# Side-chain replacements in a minibinder against TsaE

The starting design was an 82-residue helical minibinder with no reliably predicted position on its target, the tRNA threonylcarbamoyladenosine biosynthesis protein TsaE.

Target sequence: METWHLNTIEVRETEAFADKLGGLLKPGDLVTLSGDLGAGKTTFTKALAKALGVTKNVNSPTFTIMKEYRGYVPFYHMDAYRLEDSFEDLGLDEYFEGEGVTIVEWPEMIEEQLPTERLALFISYEGETARQIRLEATGERYEAIVKELKQG

Starting binder sequence: SLEALEAYYLRLFTYYYRAAYELYGELRRRRAARAEAGREEMTEEEEREERELDRRINENMHEVLANKKRVLAVRALIKAAQ

In silico complex, binder last:
Amino acid sequence: METWHLNTIEVRETEAFADKLGGLLKPGDLVTLSGDLGAGKTTFTKALAKALGVTKNVNSPTFTIMKEYRGYVPFYHMDAYRLEDSFEDLGLDEYFEGEGVTIVEWPEMIEEQLPTERLALFISYEGETARQIRLEATGERYEAIVKELKQG
Amino acid sequence: SLEALEAYYLRLFTYYYRAAYELYGELRRRRAARAEAGREEMTEEEEREERELDRRINENMHEVLANKKRVLAVRALIKAAQ
């Protein structure tokens, strides 16, 4: 496991970080987003989607398990807060084993259905525009991503 | 009984989940209203109010997750007793 902690002062710094991360993601990668709703999870998801070539407006899924977007690779977005039936097997392995990048917000709702190897982000408030971002990388793939982020 | 305990925790899970969902709905309505008005930036008061909603959502979600774990644990005991 590789852990990294950074602080941003302005929204544009948080967006720049999402852009940098997006440039490192590849098909099959899983990113999870935890933390306060007002801390910018949706803004981060939009920035990450843009970095992956998604041009459509990325919004939280309303009535679907996983929302699919077209970018340079498929971009899969799930917001698990809506899963009253979260005890059911959602069949998510096909996304994780597929050719796209998957973003899961509220991963805690379906923790038992998620791969252990993933890049987990925790975004929390530090001030009006300032944020604390904690990364937890599990697995060699994600540890390499975090190590590269630390270098530059 | 184990079945009665499972039903109890499932009721708590559902109760807290619906409470969190209602609060999240309020947050979404506020964001939609700002977007309709052509604003994405929040005032200090709006930020304070959304942080309070977020805090309440997190409190309810803590209970949701705790009760989900309890449901899963009881279900495992029921299966083991069969």
């Amino acid at each position: 496991m590789e852990t990294w902690h950074l602080n941003t002062i302005e929204v544009r710094e948080t967006e720049a970080f999402a852009d940098k991360l997006g440039g490192l993601l590849k098909p099959g990668d899983l990113v999870t987003l935890s933390g306060d709703l007002g801390a910018g999870k949706t803004t981060f998801t939009k920035a990450l989607a843009k970095a992956l070539g998604v041009t459509k407006n990325v919004n939280s899924p309303t009535f679907t398990i996983m929302k699919e977007y077209r970018g340079y690779v498929p971009f899969y977005h799930m917001d698990a807060y809506r899963l009253e039936d979260s005890f059911e097997d959602l069949g998510l392995d096909e996304y994780f084993e597929g050719e796209g990048v998957t973003i899961v917000e509220w991963p805690e709702m379906i923790e038992e259905q998620l791969p252990t190897e993933r890049l987990a982000l925790f975004i929390s408030y530090e001030g009006e525009t300032a944020r604390q971002i904690r990364l937890e990388a599990t697995g060699e793939r994600y540890e390499a991503i975090v190590k590269e982020l630390k270098q530059g | 009984s184990l079945e009665a305990l499972e039903a109890y925790y499932l009721r708590l899970f559902t109760y807290y989940y619906r409470a969190a969902y209602e609060l999240y709905g309020e947050l979404r309505r506020r964001r939609a209203a700002r977007a309709e008005a052509g604003r994405e930036e929040m005032t200090e008061e709006e930020e304070r109010e959304e942080r309070e909603l977020d805090r309440r959502i997190n409190e309810n979600m803590h209970e949701v997750l705790a009760n989900k774990k309890r449901v899963l644990a009881v279900r495992a005991l029921i299966k083991a007793a069969q």

All structures and effects described here were computed, with each model judged at its binding interface, and none was measured. Each mutant was made from the running best and compared with it.

## Phe13 to Val

Replacing Phe13 with Val in the binder's first helix was computed to be unfavorable. Neither design could be placed reliably on TsaE, so no contacts explained the result. Phe13 stayed.

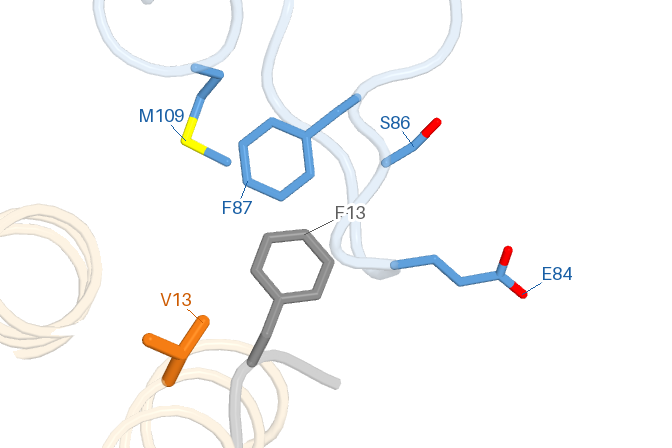
Phe13 to Val, with the old side chain gray, the new one orange, and target residues Glu84, Ser86, Phe87 and Met109 blue. Dashes in these pictures mark polar contacts in a single prediction; the text follows the consensus of the predictions, so the two can differ.

## Leu65 to Ile

Leu65 to Ile, in the second helix, was predicted to be advantageous. The binder now took up a defined position, with Ile65 against the target's Trp106, Glu108 and Met109. Isoleucine branches closer to the backbone than leucine, a shape that may suit this patch. The mutant became the running best.

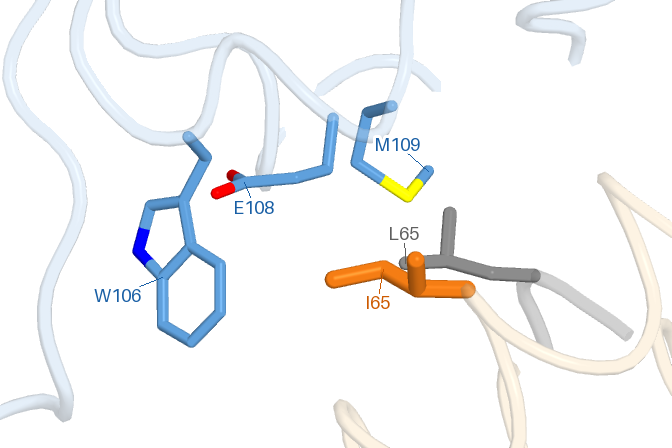
Leu65 to Ile beside target residues Trp106, Glu108 and Met109.

## Tyr24 to His

Changing Tyr24 to His in the first helix left predicted affinity about the same. Tyrosine had rested against the target's Leu37, Tyr81 and Arg82. Histidine touched only Tyr81 but also hydrogen-bonded to it, perhaps offsetting the lost packing. Tyr24 was retained.

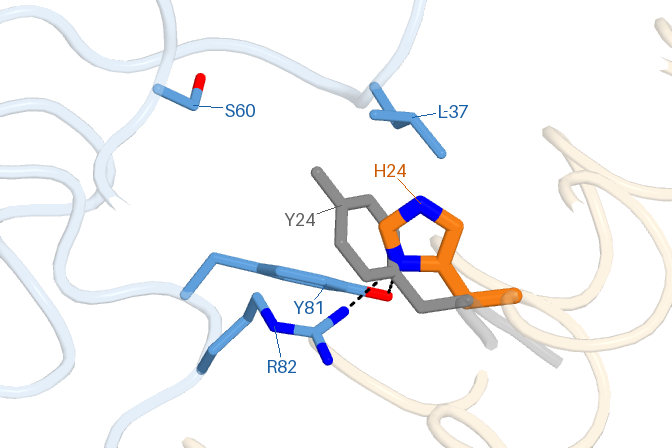
Tyr24 to His with target residues Leu37, Ser60, Tyr81 and Arg82.

## Lys68 to Arg

Lys68 to Arg, in the second helix, was predicted to be severely damaging. Lysine had hydrogen-bonded to the target's Ser86 side chain and the backbones of Ser86 and Met109, lain against Phe87 and Met109, and formed a salt bridge with Glu112. With arginine, the binder's placement became uncertain. The charge was unchanged, so the broader, flat guanidinium group probably did not fit. Lys68 stayed.

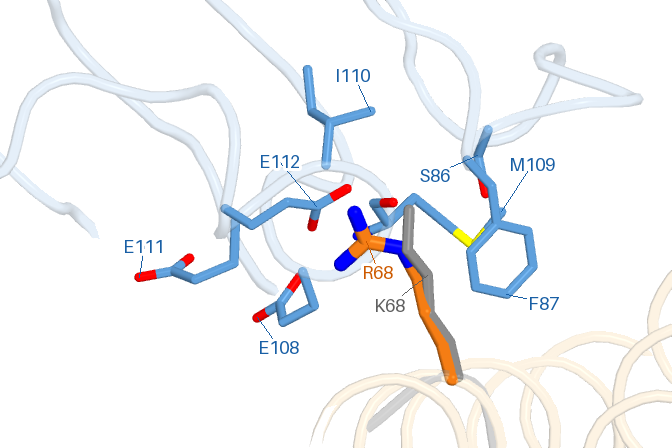
Lys68 to Arg, overlaid on the earlier design's pose, near target residues Ser86, Phe87, Met109 and Glu112.

## Tyr24 to Val

The Tyr24 to Val mutant was expected to be a weaker binder. Valine, apparently too short, kept none of tyrosine's contacts with the target's Leu37, Tyr81 and Arg82. The binder's Asn58, His62 and Lys68 also lost contacts with the target's Leu37, Asp36 and Met109, respectively. The replacement was dropped.

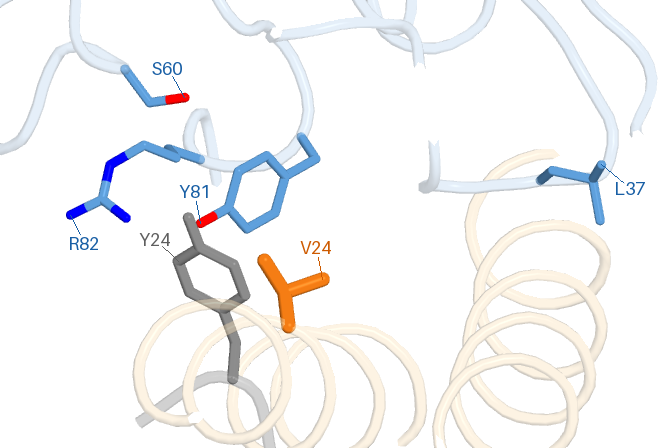
Tyr24 to Val with target residues Leu37, Ser60, Tyr81 and Arg82.

## Lys69 to Arg

With Lys69 changed to Arg in the second helix, predicted affinity was higher. Lysine had made no lasting contact, whereas arginine formed a salt bridge with the target's Glu111, plausibly through its longer reach. Arg69 joined Ile65 in the running best.

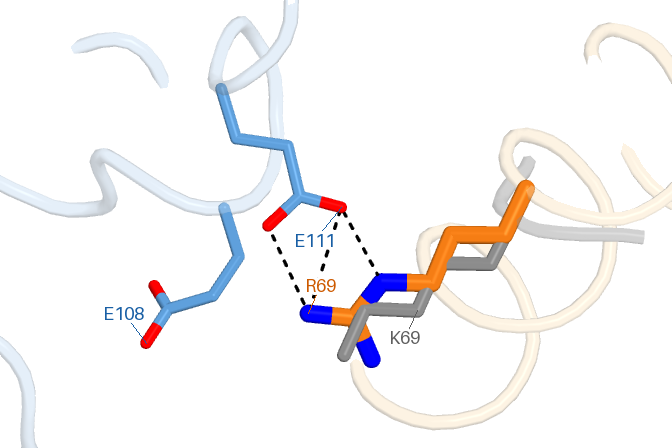
Lys69 to Arg beside target residues Glu108 and Glu111.

## Lys68 to Arg alongside Arg69

Lys68 to Arg, now made with Arg69 present, was computed to be highly unfavorable. Lysine's network with the target's Ser86, Phe87, Met109 and Glu112 again gave way to an uncertain placement, suggesting that positive charge alone was insufficient here. Lys68 was kept.

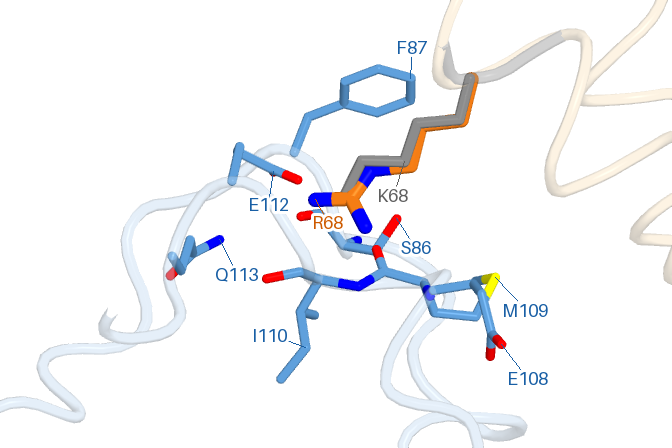
Lys68 to Arg, superimposed on the earlier design's pose, with target residues Ser86, Phe87, Met109 and Glu112.

## Met61 to Phe

Replacing Met61 with Phe in the second helix lowered predicted affinity. Methionine had touched the target's Tyr81, Trp106 and Met109, and the ring kept only the first two. The binder's Arg69 also lost its salt bridge, while its Glu47 approached the like-charged Glu128 of the target. A rigid ring may have shifted the binder where a flexible chain could adapt. Met61 stayed.

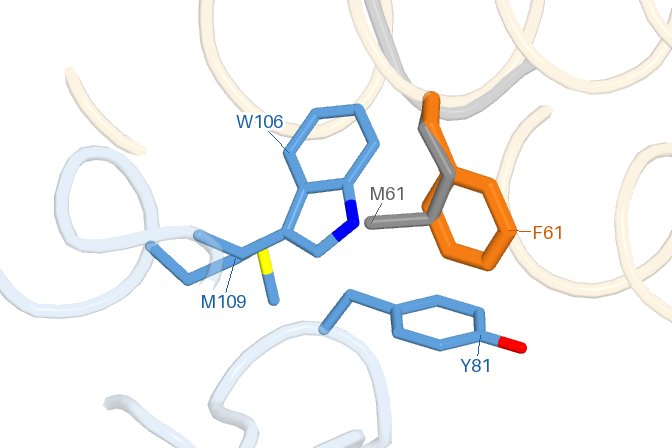
Met61 to Phe among target residues Tyr81, Trp106 and Met109.

## Tyr17 to Lys

Tyr17 to Lys, in the first helix, was predicted to be tolerated, with little net change. Tyrosine had hydrogen-bonded to the target backbone at Arg82 and Glu84 and leaned on Leu83 and Glu84. Lysine bonded to the backbone at Leu83 and Glu84 without that packing. The binder's Lys68 lost its bond to the target's Ser86 side chain, but binder Tyr21 gained contacts with target Tyr81 and Arg82, possibly in compensation. Tyr17 was retained.

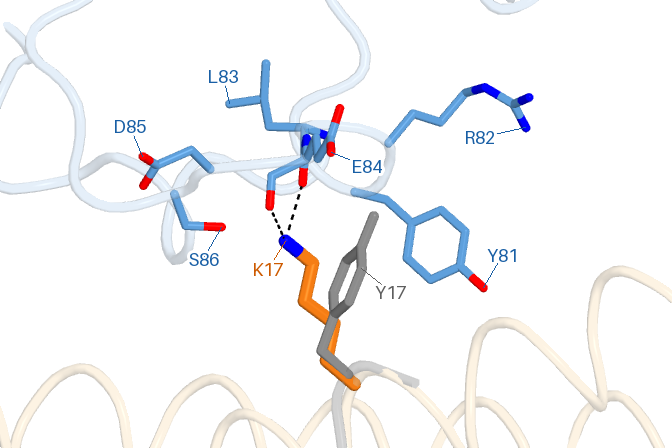
Tyr17 to Lys along target residues Tyr81 through Ser86.

## Tyr24 to His and Asp54 to Ile

Together, Tyr24 to His and the second-helix replacement Asp54 to Ile were computed to be favorable. In the running best, Tyr24 had touched only the target's Tyr81; histidine kept that contact, added a hydrogen bond to it and reached Leu37. Ile54 merely grazed the target's Leu37, against which aspartate had packed, and binder Met61 lost contact with target Met109. His24 alone had been neutral in an earlier background and Ile54 was not tested alone, so neither could take the credit. Both were carried forward.

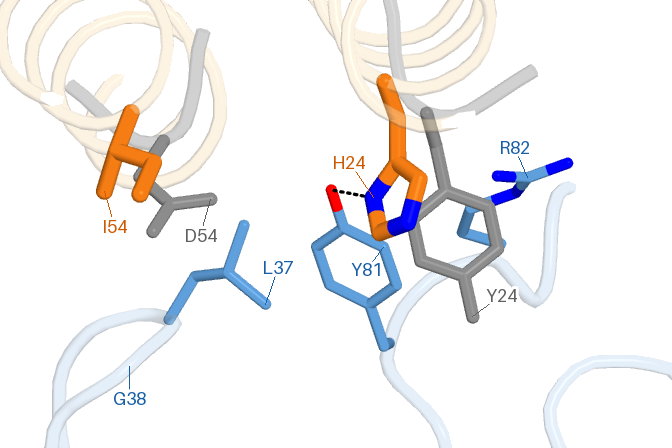
Tyr24 to His and Asp54 to Ile with target residues Leu37, Gly38, Tyr81 and Arg82.

## Ile65 to Asn

The Ile65 to Asn mutant was expected to be a much weaker binder. Isoleucine had sat against the target's Trp106 and Glu108, and with asparagine no dependable binding arrangement emerged. A polar amide was probably a poor substitute for a well-fitting hydrocarbon beside the tryptophan. Ile65 stayed.

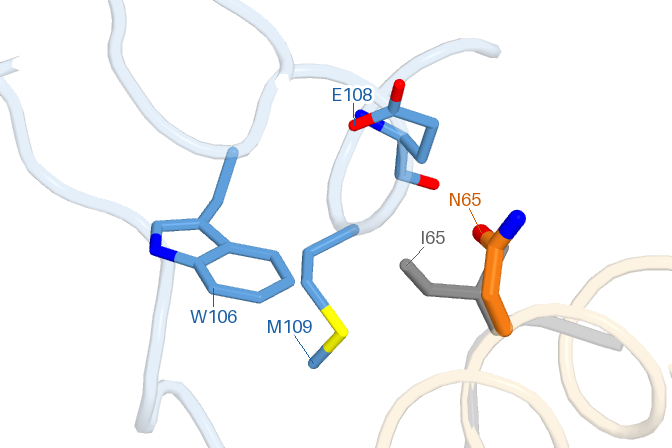
Ile65 to Asn, overlaid on the earlier design's pose, beside target residues Trp106, Glu108 and Met109.

## His24 to Trp

His24 to Trp was computed to be roughly neutral. Tryptophan still met the target's Leu37 and Tyr81 but lacked the hydrogen bond. New packing by the binder's Ile54, Met61 and Arg69 against the target's Leu37, Met109 and Glu111, respectively, may have balanced that loss. His24 was kept.

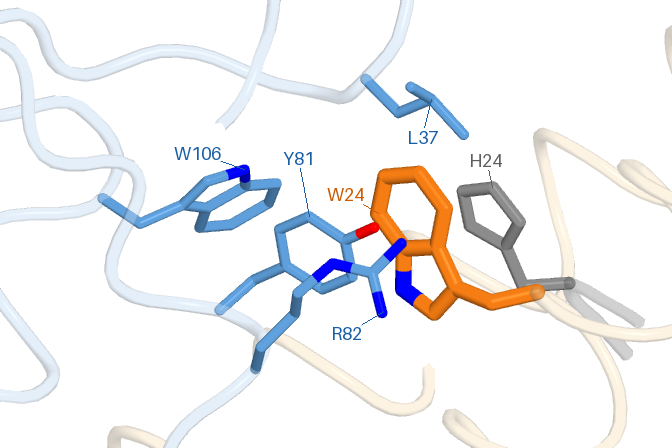
His24 to Trp with target residues Leu37, Tyr81, Arg82 and Trp106.

## Arg75 to Asp

Arg75 to Asp, late in the second helix, was predicted to be damaging. Arginine had only brushed the target's Phe87, and aspartate made no persistent contact. So small a difference did not explain the outcome, although a negative charge might be unwelcome near this acidic site. Arg75 remained.

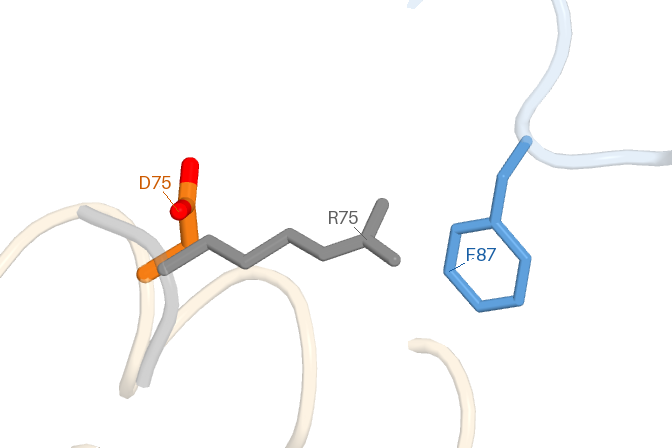
Arg75 to Asp near target residue Phe87.

## Arg28 to Glu

Changing Arg28 to Glu in the first helix gave higher predicted affinity. Arginine had stood close to the target's Arg82, and glutamate turned that likely repulsion into a salt bridge. The binder's His24 also gained packing and a hydrogen bond with Arg82, and its Arg69 settled against the target's Glu111. This mutant became the running best.

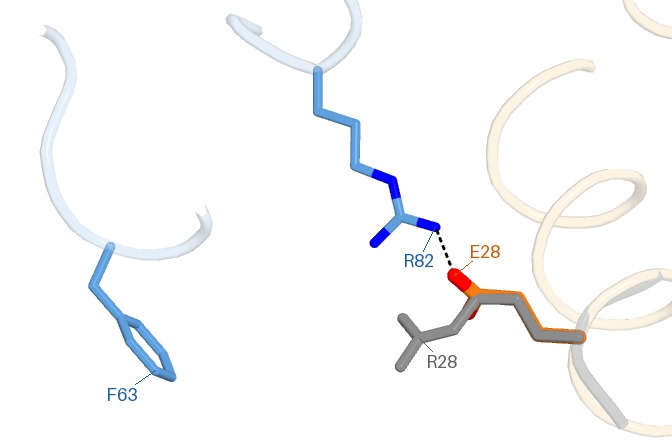
Arg28 to Glu with target residues Phe63 and Arg82.

## Lys68 to Thr and Arg75 to Phe

Combining Lys68 to Thr with Arg75 to Phe made predicted affinity far lower. Threonine still touched the target's Phe87 but made none of lysine's hydrogen bonds or its salt bridge. Phe75 lost arginine's faint contact with Phe87. Other losses included the salt bridge from binder Arg18 to target Glu84. The missing lysine network seemed the likelier cause, though the two replacements were not separated. Neither was kept.

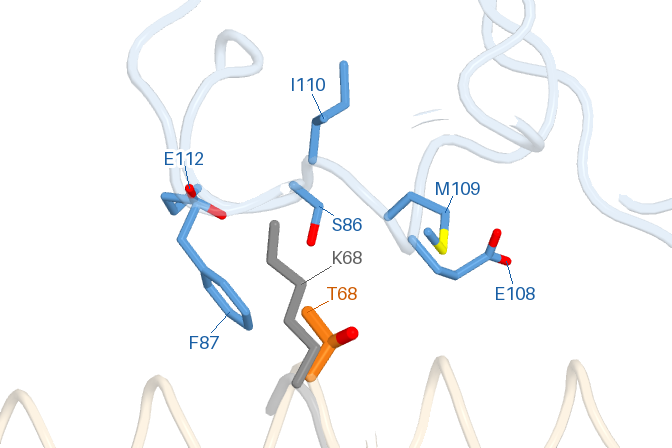
Lys68 to Thr among target residues Ser86, Phe87, Met109 and Glu112.

## Tyr21 to Met

Tyr21 to Met, in the first helix, was predicted to be advantageous. Tyrosine had made no consistent contact in the running best, whereas methionine lay against the target's Tyr81, perhaps helped by its flexibility. Binder Tyr17 gained contact with target Met109, while binder His24 ceased packing against target Arg82. Met21 was carried forward.

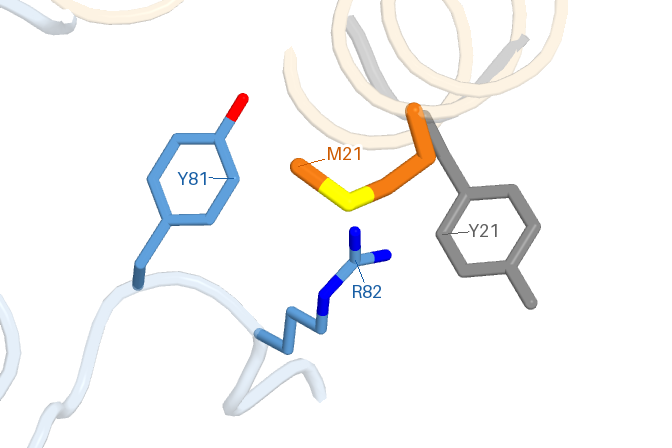
Tyr21 to Met beside target residues Tyr81 and Arg82.

## The combined replacements

The best design overall carried Tyr21 to Met, Tyr24 to His, Arg28 to Glu, Asp54 to Ile, Leu65 to Ile and Lys69 to Arg. It had a confidently modelled interface and was expected to be a much stronger binder than the start.

Final binder sequence: SLEALEAYYLRLFTYYYRAAMELHGELERRRAARAEAGREEMTEEEEREERELIRRINENMHEVIANKRRVLAVRALIKAAQ

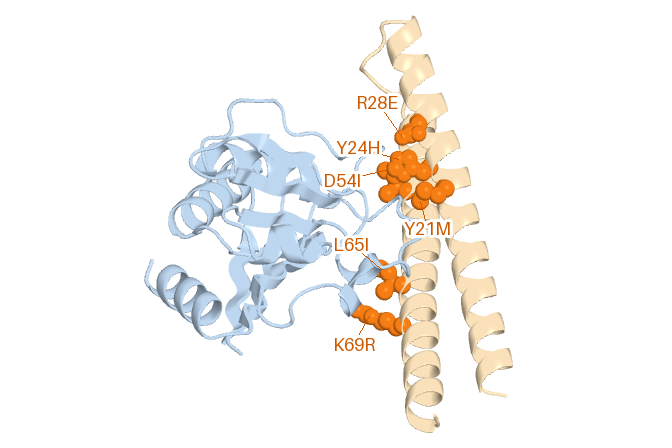
The final complex, with the target pale blue, the binder pale orange and side chains that differ from the start as orange spheres.

The predictions favored a binder that covered the target's nonpolar side chains. Ile65 and flexible Met61 met the target's Trp106, while Met21 and Met61 met its Tyr81. The binder's Leu10, Phe13, Val64, Val71 and Leu72 covered the patch formed by target Phe87 and Met109. At binder position 24, tyrosine, histidine and tryptophan all served, each offering a ring that reached Tyr81.

Around this packing, the predictions favored closely matched polar groups, above all binder Lys68 linking the target's Ser86, Met109 and Glu112. The binder's Arg18, Glu28 and Arg69 complemented the target's Glu84, Arg82 and Glu111, respectively. Its Tyr17 and Asn58 hydrogen-bonded to the target's loop backbone, and its His62 to target Asp36. The predictions argued against replacing Lys68, even with arginine, and against valine at binder positions 13 or 24, a positive charge at 28, phenylalanine at 61, asparagine at 65 and aspartate at 75.